Student: The target is a DUF2922 domain-containing protein from Rummeliibacillus.

Target sequence: MAKVLQLQFKTAGGANCSLSIDTPKDNLTTAEVYQVMNTILSNNVFEIEGSPLSEIVGARYVERNVTELKA

Starting nanobody: QVQLQESGGGLVQAGGSLRLSCAASGTIDSILRSGWYRQAPGKQREWVAGIDDYGKTSYADFVKGRFTISRDNAKNTVFLQMNSLKPEDTAVYYCNRIIFSYGKVDIPWGKGTQVTVSS

Modelled complex:
């Protein structure tokens, strides 16, 4: 099962935006994650429908587990 | 160091089509989002289209319905299919991508490819 780090932002227009990192780096600290998010935000190049990112909302790890049911 | 290379520009008559490509090379763990921008002479650069790591697309109003962004993850390439081209689409088209590798983020720009639409 893949573990995904979700970086959550809002755009200047108020829309929610989530960017995901599929390749888990073992145990990025909260500080390291927020440094990545600040770098993305400060570059101001990312747009959704013409609105640049304006603020950080949060970050979370998301993991999906699947258990097959035997016949 | 990730580098981007755009290609596929050229001269086309109004109503025609072009397909732009943006290939990424270098060490890449993840590509979080890719986008196309354009800049006409004497004008500010403007966003055209974007695609995220889940494949969700978005478009500027002035190109919606005519342009399609897509990607090929196996080749780290993003495309812009441009149909029903108009003279006002004439610009240098740039690719920009958000790339994550080894705990760091890189946000490179391509060198641009010229699109010229004649009436």
């Amino acid at each position: 099962m893949a573990k995904v780090l979700q970086l959550q932002f809002k755009t200047a227009g108020g829309a929610n935006c989530s960017l995901s990192i599929d390749t888990p780096k073992d145990n990025l600290t909260t500080a390291e994650v927020y440094q990545v998010m600040n770098t993305i935000l400060s570059n101001n190049v990312f747009e959704i429908e013409g609105s640049p990112l304006s603020e950080i909302v949060g970050a979370r790890y998301v993991e999906r587990n699947v258990t097959e049911l035997k016949a | 160091q990730v580098q981007l290379q755009e290609s596929g520009g050229g001269l086309v008559q109004a109503g025609g089509s072009l397909r732009l490509s943006c290939a990424a090379s270098g060490t890449i763990d993840s590509i979080l989002r890719s986008g196309w921008y354009r800049q006409a002479p004497g004008k500010q650069r403007e966003w055209v289209a974007g695609i995220d790591d889940y494949g969700k697309t978005s478009y500027a109003d002035f190109v919606k319905g005519r342009f399609t962004i897509s990607r090929d993850n196996a080749k780290n390439t993003v495309f812009l299919q441009m149909n029903s081209l108009k003279p006002e689409d004439t610009a240098v088209y740039y690719c920009n991508r958000i790339i994550f590798s080894y705990g760091k983020v890189d946000i490179p720009w391509g060198k641009g490819t010229q699109v010229t639409v004649s009436s």

Tutor: All structures and binding outcomes here are computational estimates, and none has been measured.

Student: Numbering each chain sequentially, what does D29W+F100I do? The nanobody's Asp29 in CDR1 has no steady partner, while Phe100 in CDR3 rests against target Ile21, Leu28 and Val36.

Tutor: This mutant is expected to be a weaker binder, so the starting sequence remains the working design. No reliable bound arrangement emerges. Losing the ring from that hydrophobic patch may matter, but the two substitutions cannot be separated.

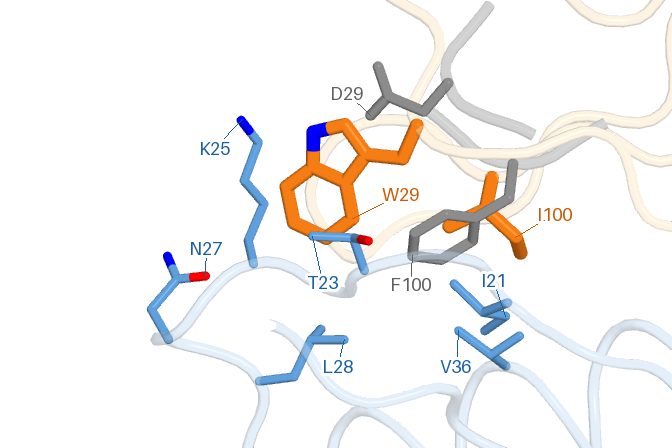
D29W+F100I near target Ile21, Leu28 and Val36, with old side chains gray, new ones orange and target residues blue. The close-ups each come from a single predicted structure, whose polar contacts are dashed; the discussion ignores those that don't recur across predictions.

Student: What about S30N? Ser30 in CDR1 only grazes target Ile21 and Asp22.

Tutor: Predicted binding hardly changes, and Ser30 stays. The asparagine hydrogen-bonds to the backbone of target Asp22, but other contacts come and go, perhaps cancelling any benefit.

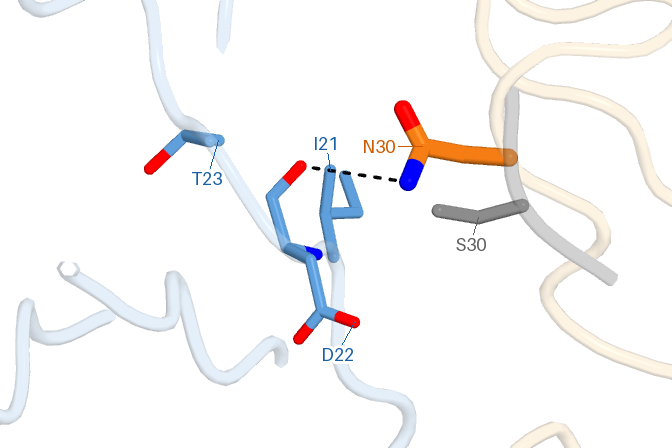
S30N beside target Ile21, Asp22 and Thr23.

Student: And S30K+R33Y? This also replaces CDR1's Arg33, which lies against target Leu19, Phe46 and Ile48.

Tutor: It is predicted to bind about as tightly, and neither substitution is kept. Lys30 forms a salt bridge with target Asp22 and a hydrogen bond to the Ser20 backbone, while Tyr33 retains only Phe46. Gains and losses may balance.

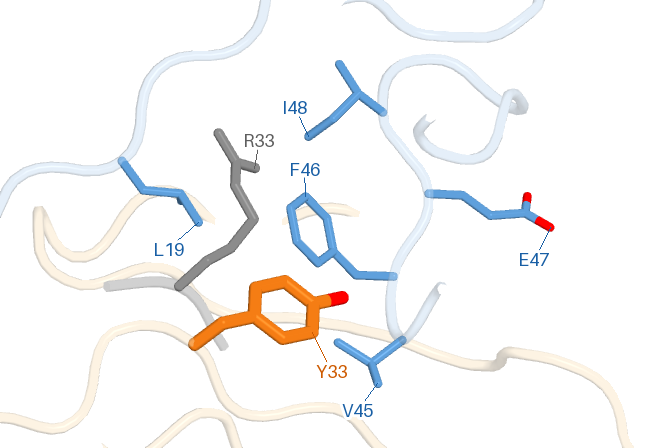
R33Y with target Leu19, Phe46 and Ile48.

Student: How does D53K+I98L fare? Asp53 in CDR2 sits near the like charge of target Asp22, and Ile98 in CDR3 touches target Ile40 and Phe46.

Tutor: Expected affinity is much the same, so the working design stands. Lys53 pairs with target Asp22 and bonds to the Ser20 backbone, and Leu98 keeps isoleucine's partners. That charge clash may have cost little.

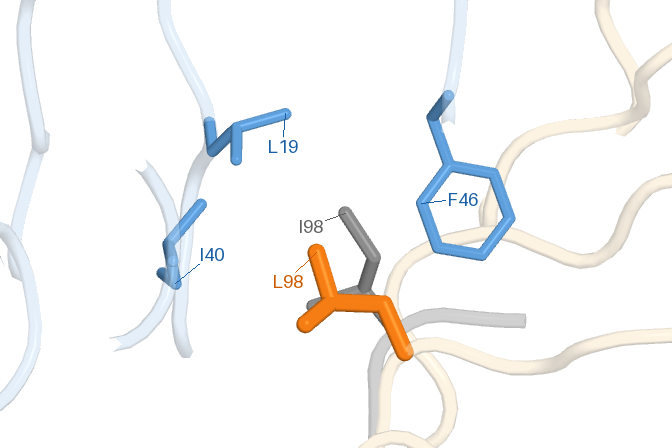
I98L among target Leu19, Ile40 and Phe46.

Student: What of S30G+R33T, replacing the serine near target Asp22 and the arginine against Leu19, Phe46 and Ile48?

Tutor: The pair is predicted to bind more weakly and is dropped. The complex is too uncertain to read contacts from. Threonine may be too short to cover the hydrophobic surface, or glycine may loosen CDR1.

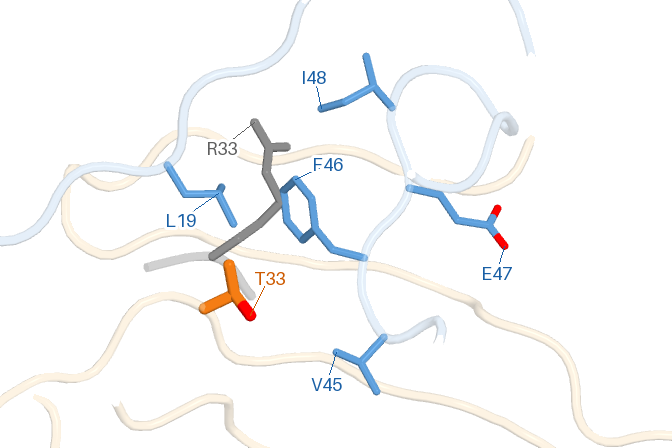
R33T near target Leu19, Phe46 and Ile48.

Student: And I98P, at the residue touching target Ile40 and Phe46?

Tutor: A weaker binder is expected, with no dependable docking, so Ile98 stays. Proline has less reach than isoleucine or leucine and constrains the backbone, which could distort the base of CDR3.

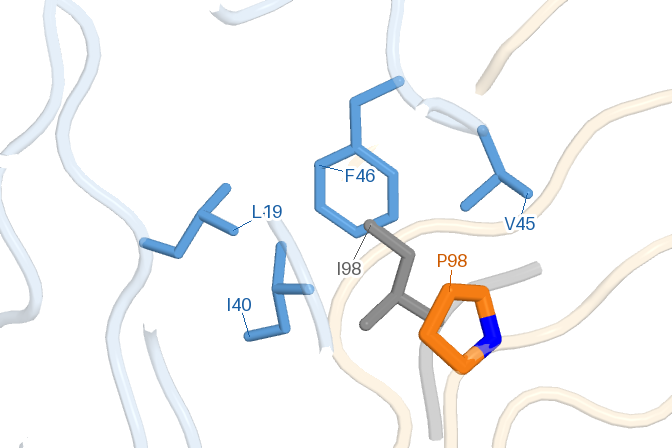
I98P near target Ile40, Val45 and Phe46.

Student: What happens with R33W+Y54R? Arg33 meets target Leu19, Phe46 and Ile48, and Tyr54 in CDR2 leans on and hydrogen-bonds to target Ser20.

Tutor: This mutant is predicted to bind more tightly and becomes the working design. Trp33 sits against target Phe46, Arg54 just brushes Ser18, and the nanobody's Lys56 gains a salt bridge to target Glu49. A broad ring plausibly suits that hydrophobic surface, though neither substitution can take the credit alone.

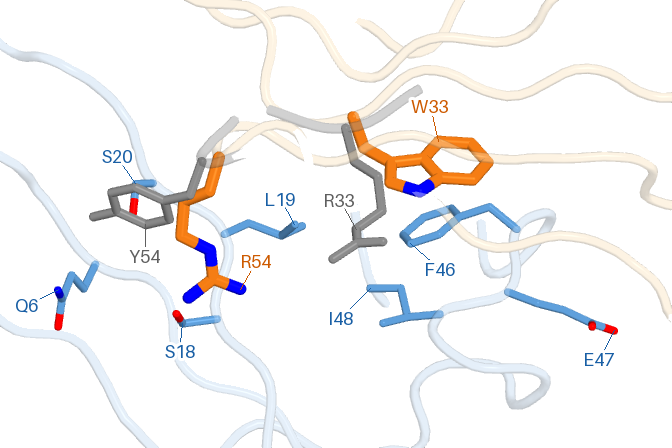
R33W+Y54R with target Ser18, Ser20, Phe46 and Ile48.

Student: Then D53S? Asp53 now lies along target Leu19 and Ser20, hydrogen-bonding to the latter's backbone and side chain.

Tutor: Little change in binding is predicted, and Asp53 remains. Serine makes only slight contact with target Ser20, suggesting that those hydrogen bonds are dispensable.

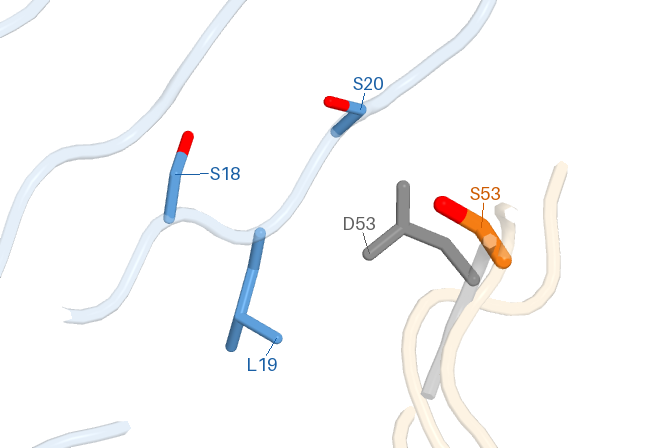
D53S beside target Ser18, Leu19 and Ser20.

Student: How about D53S+R54Y, which also swaps the arginine skimming target Ser18?

Tutor: It is expected to bind comparably and is not adopted. Ser53 again skims target Ser20, while Tyr54 rests on it and hydrogen-bonds to it and Gln6. Since restoring tyrosine costs nothing evident, Trp33 is the likelier source of the earlier gain.

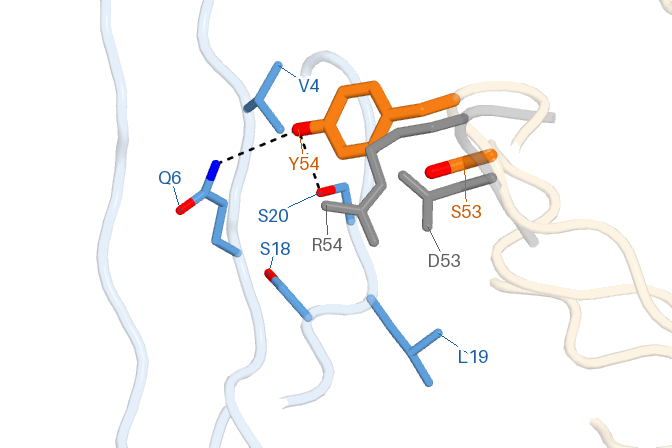
D53S+R54Y with target Gln6, Ser18 and Ser20.

Student: What does F100V do to the residue contacting target Ile21, Leu28 and Val36?

Tutor: It is predicted to bind far more weakly, and Phe100 stays. No trustworthy complex appears. Valine is hydrophobic but probably too small to span the patch, which fits the earlier mutant containing Ile100.

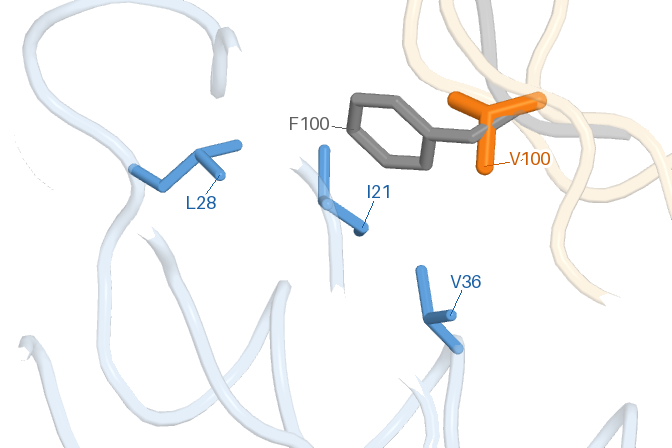
F100V facing target Ile21, Leu28 and Val36.

Student: And I107L? Ile107 in CDR3 touches Ile40 and Asn43 on the target's helix.

Tutor: Predicted affinity holds steady, and isoleucine is retained. Leucine keeps target Asn43 but loses Ile40, so this position seems to tolerate a change in branching.

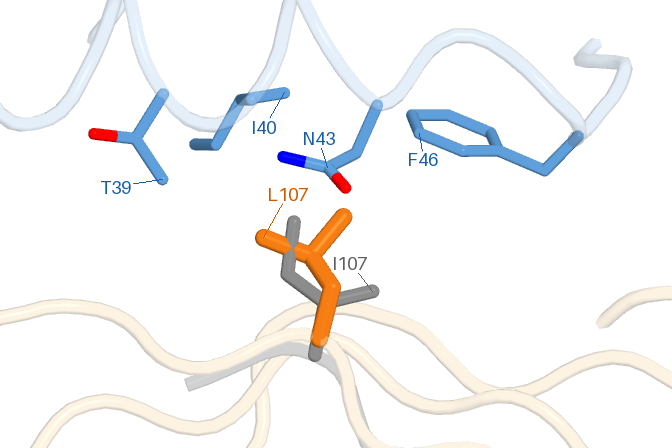
I107L near target Thr39, Ile40 and Asn43.

Student: What about V105M? CDR3's Val105 nestles against Val36, Thr39 and Ile40 on the same target helix.

Tutor: The mutant is expected to be a much weaker binder and is set aside. Its placement is uncertain, but a long methionine may not fit where compact valine does.

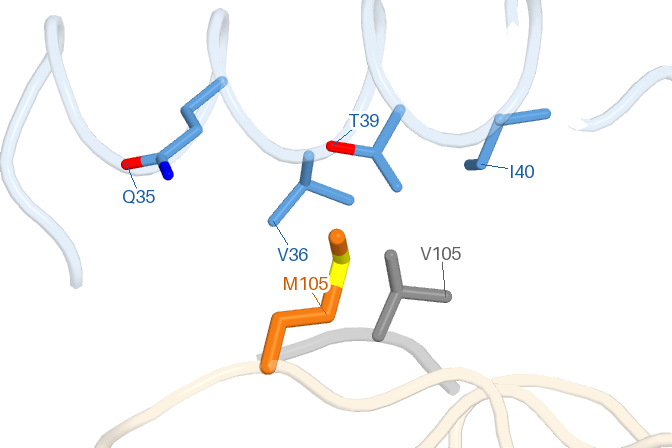
V105M beside target Val36, Thr39 and Ile40.

Student: How does F100R fare, replacing the ring against target Ile21, Leu28 and Val36?

Tutor: Much weaker binding is predicted, without a credible bound structure, so it is discarded. Arginine has length, but presumably its charge is poorly accommodated among hydrophobic residues.

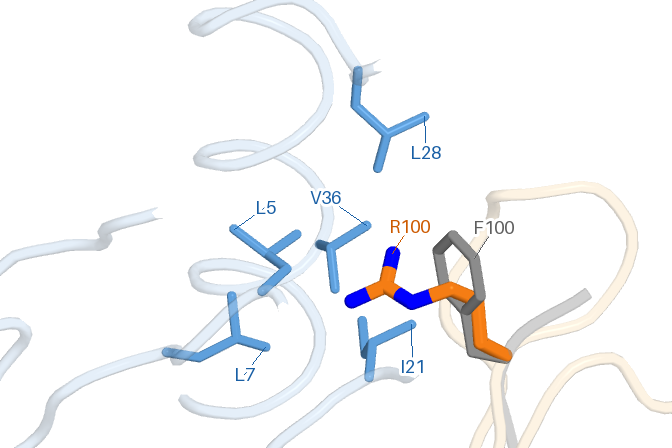
F100R overlaid on the working design's pose, with target Ile21, Leu28 and Val36.

Student: And N96A? Asn96, at the start of CDR3, now only grazes target Val45.

Tutor: This one is expected to be a stronger binder, and Ala96 joins the working design. Alanine has no steady target contact, though the nanobody's framework Trp47 regains target Glu49. The contacts don't really explain the gain; removing a polar amide beside a hydrophobic residue may help.

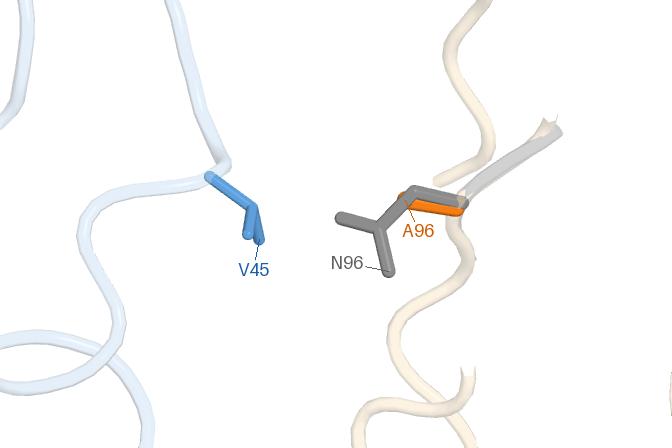
N96A near target Val45.

Student: What about S58G? Ser58 in CDR2 lightly touches the target loop at Glu47, Ile48 and Glu49.

Tutor: Tighter binding is predicted, so Gly58 is carried forward. Glycine only brushes target Ile48, but Trp33 gains a hydrogen bond to the target's Glu47 backbone, and framework Tyr37 now presses against target Val45. A few other contacts are lost. Removing the side chain may let the target loop settle better.

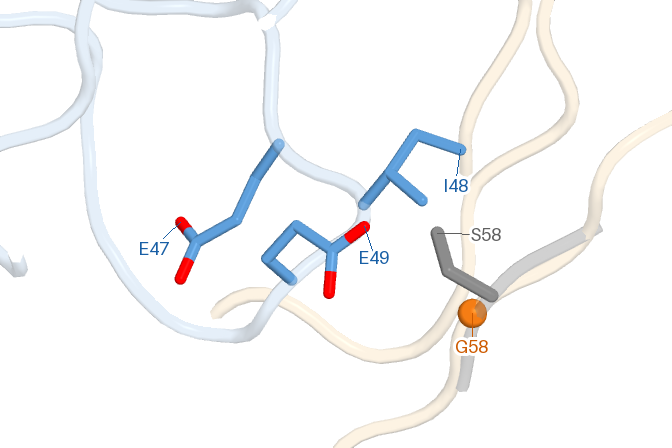
S58G beside target Glu47, Ile48 and Glu49.

Student: And K56T? Lys56 in CDR2 lies against target Ile48 and forms a salt bridge with Glu49.

Tutor: It is predicted to bind about equally well, and Lys56 stays. Threonine loses the salt bridge and hardly reaches target Ile48, so the charge pair apparently contributes little.

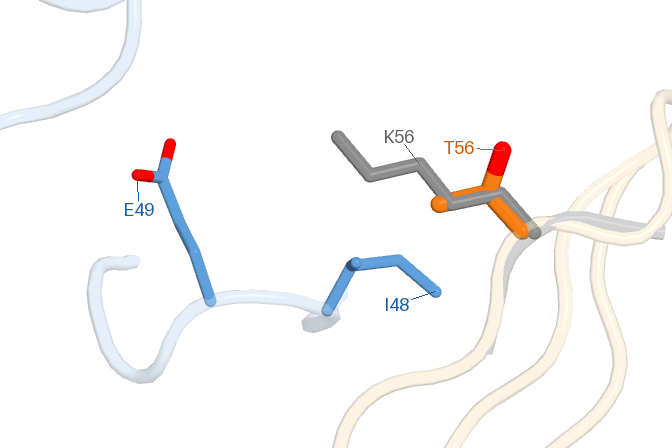
K56T with target Ile48 and Glu49.

Student: What does F100W do? Phe100 currently contacts target Ile21 and Leu28.

Tutor: Expected binding is essentially unchanged, and phenylalanine is kept. Tryptophan covers both target residues and reaches Val36 too. The patch seems to accept either aromatic side chain without rewarding extra size.

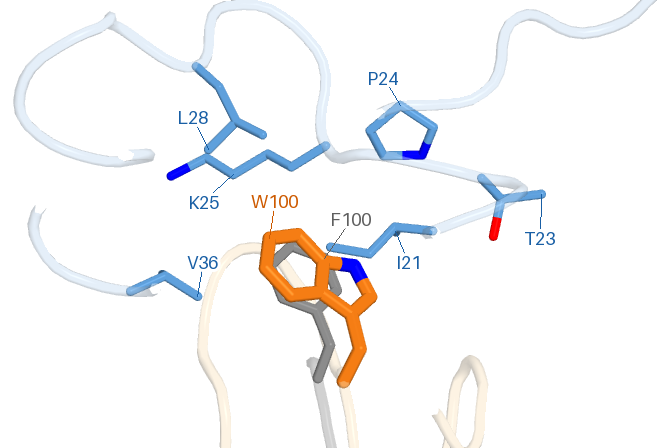
F100W against target Ile21, Leu28 and Val36.

Student: And F100D, at that same ring against target Ile21 and Leu28?

Tutor: A far weaker binder is expected, with no convincing placement, so Phe100 remains. Short, charged aspartate probably neither covers the patch nor suits its chemistry.

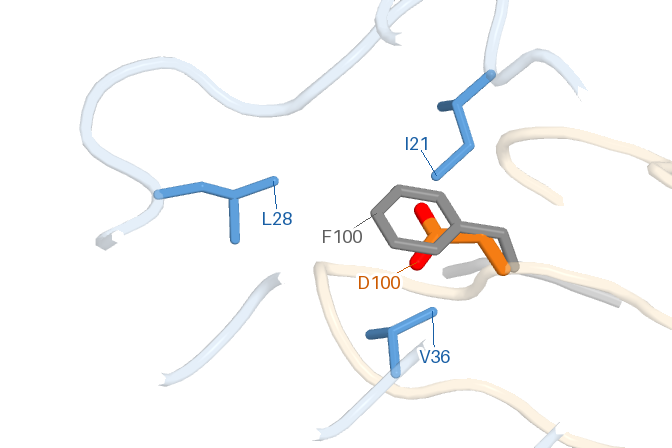
F100D near target Ile21, Leu28 and Val36.

Student: Which design comes out best overall?

Tutor: The one carrying R33W+Y54R+S58G+N96A. It is predicted to bind far more tightly than the starting nanobody, although its modelled interface is only moderately certain.

Final sequence: QVQLQESGGGLVQAGGSLRLSCAASGTIDSILWSGWYRQAPGKQREWVAGIDDRGKTGYADFVKGRFTISRDNAKNTVFLQMNSLKPEDTAVYYCARIIFSYGKVDIPWGKGTQVTVSS

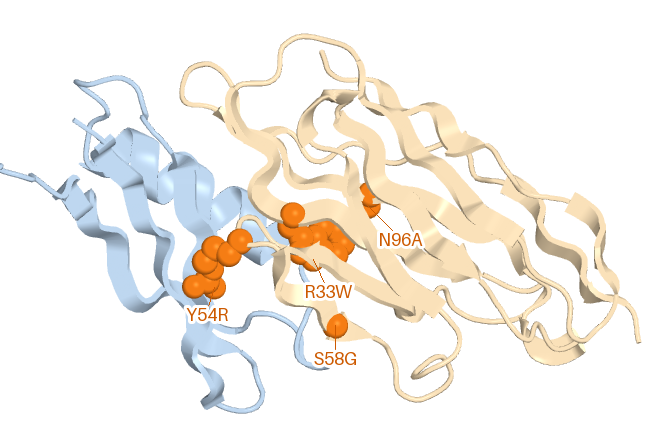
The final complex, with the target pale blue, the nanobody pale orange and side chains that differ from the start as orange spheres.

Student: So what does this target want from a binder?

Tutor: The predictions favor well-fitted hydrophobic contacts. In CDR3, that means a large aromatic at 100 against target Ile21 and Leu28, compact valine at 105 against the helix, and isoleucine or leucine at 98 and 107. The target's Val45 to Ile48 loop is held by the nanobody's Trp33, Tyr37, Trp47 and Trp109, and small residues at 58 and 96 seem to help.

Added salt bridges and hydrogen bonds from positions 30 and 53 bring no clear predicted gain, and 54 and 56 tolerate change. The predictions argue against small or charged residues at 100, methionine at 105, proline at 98, and glycine at 30 combined with threonine at 33.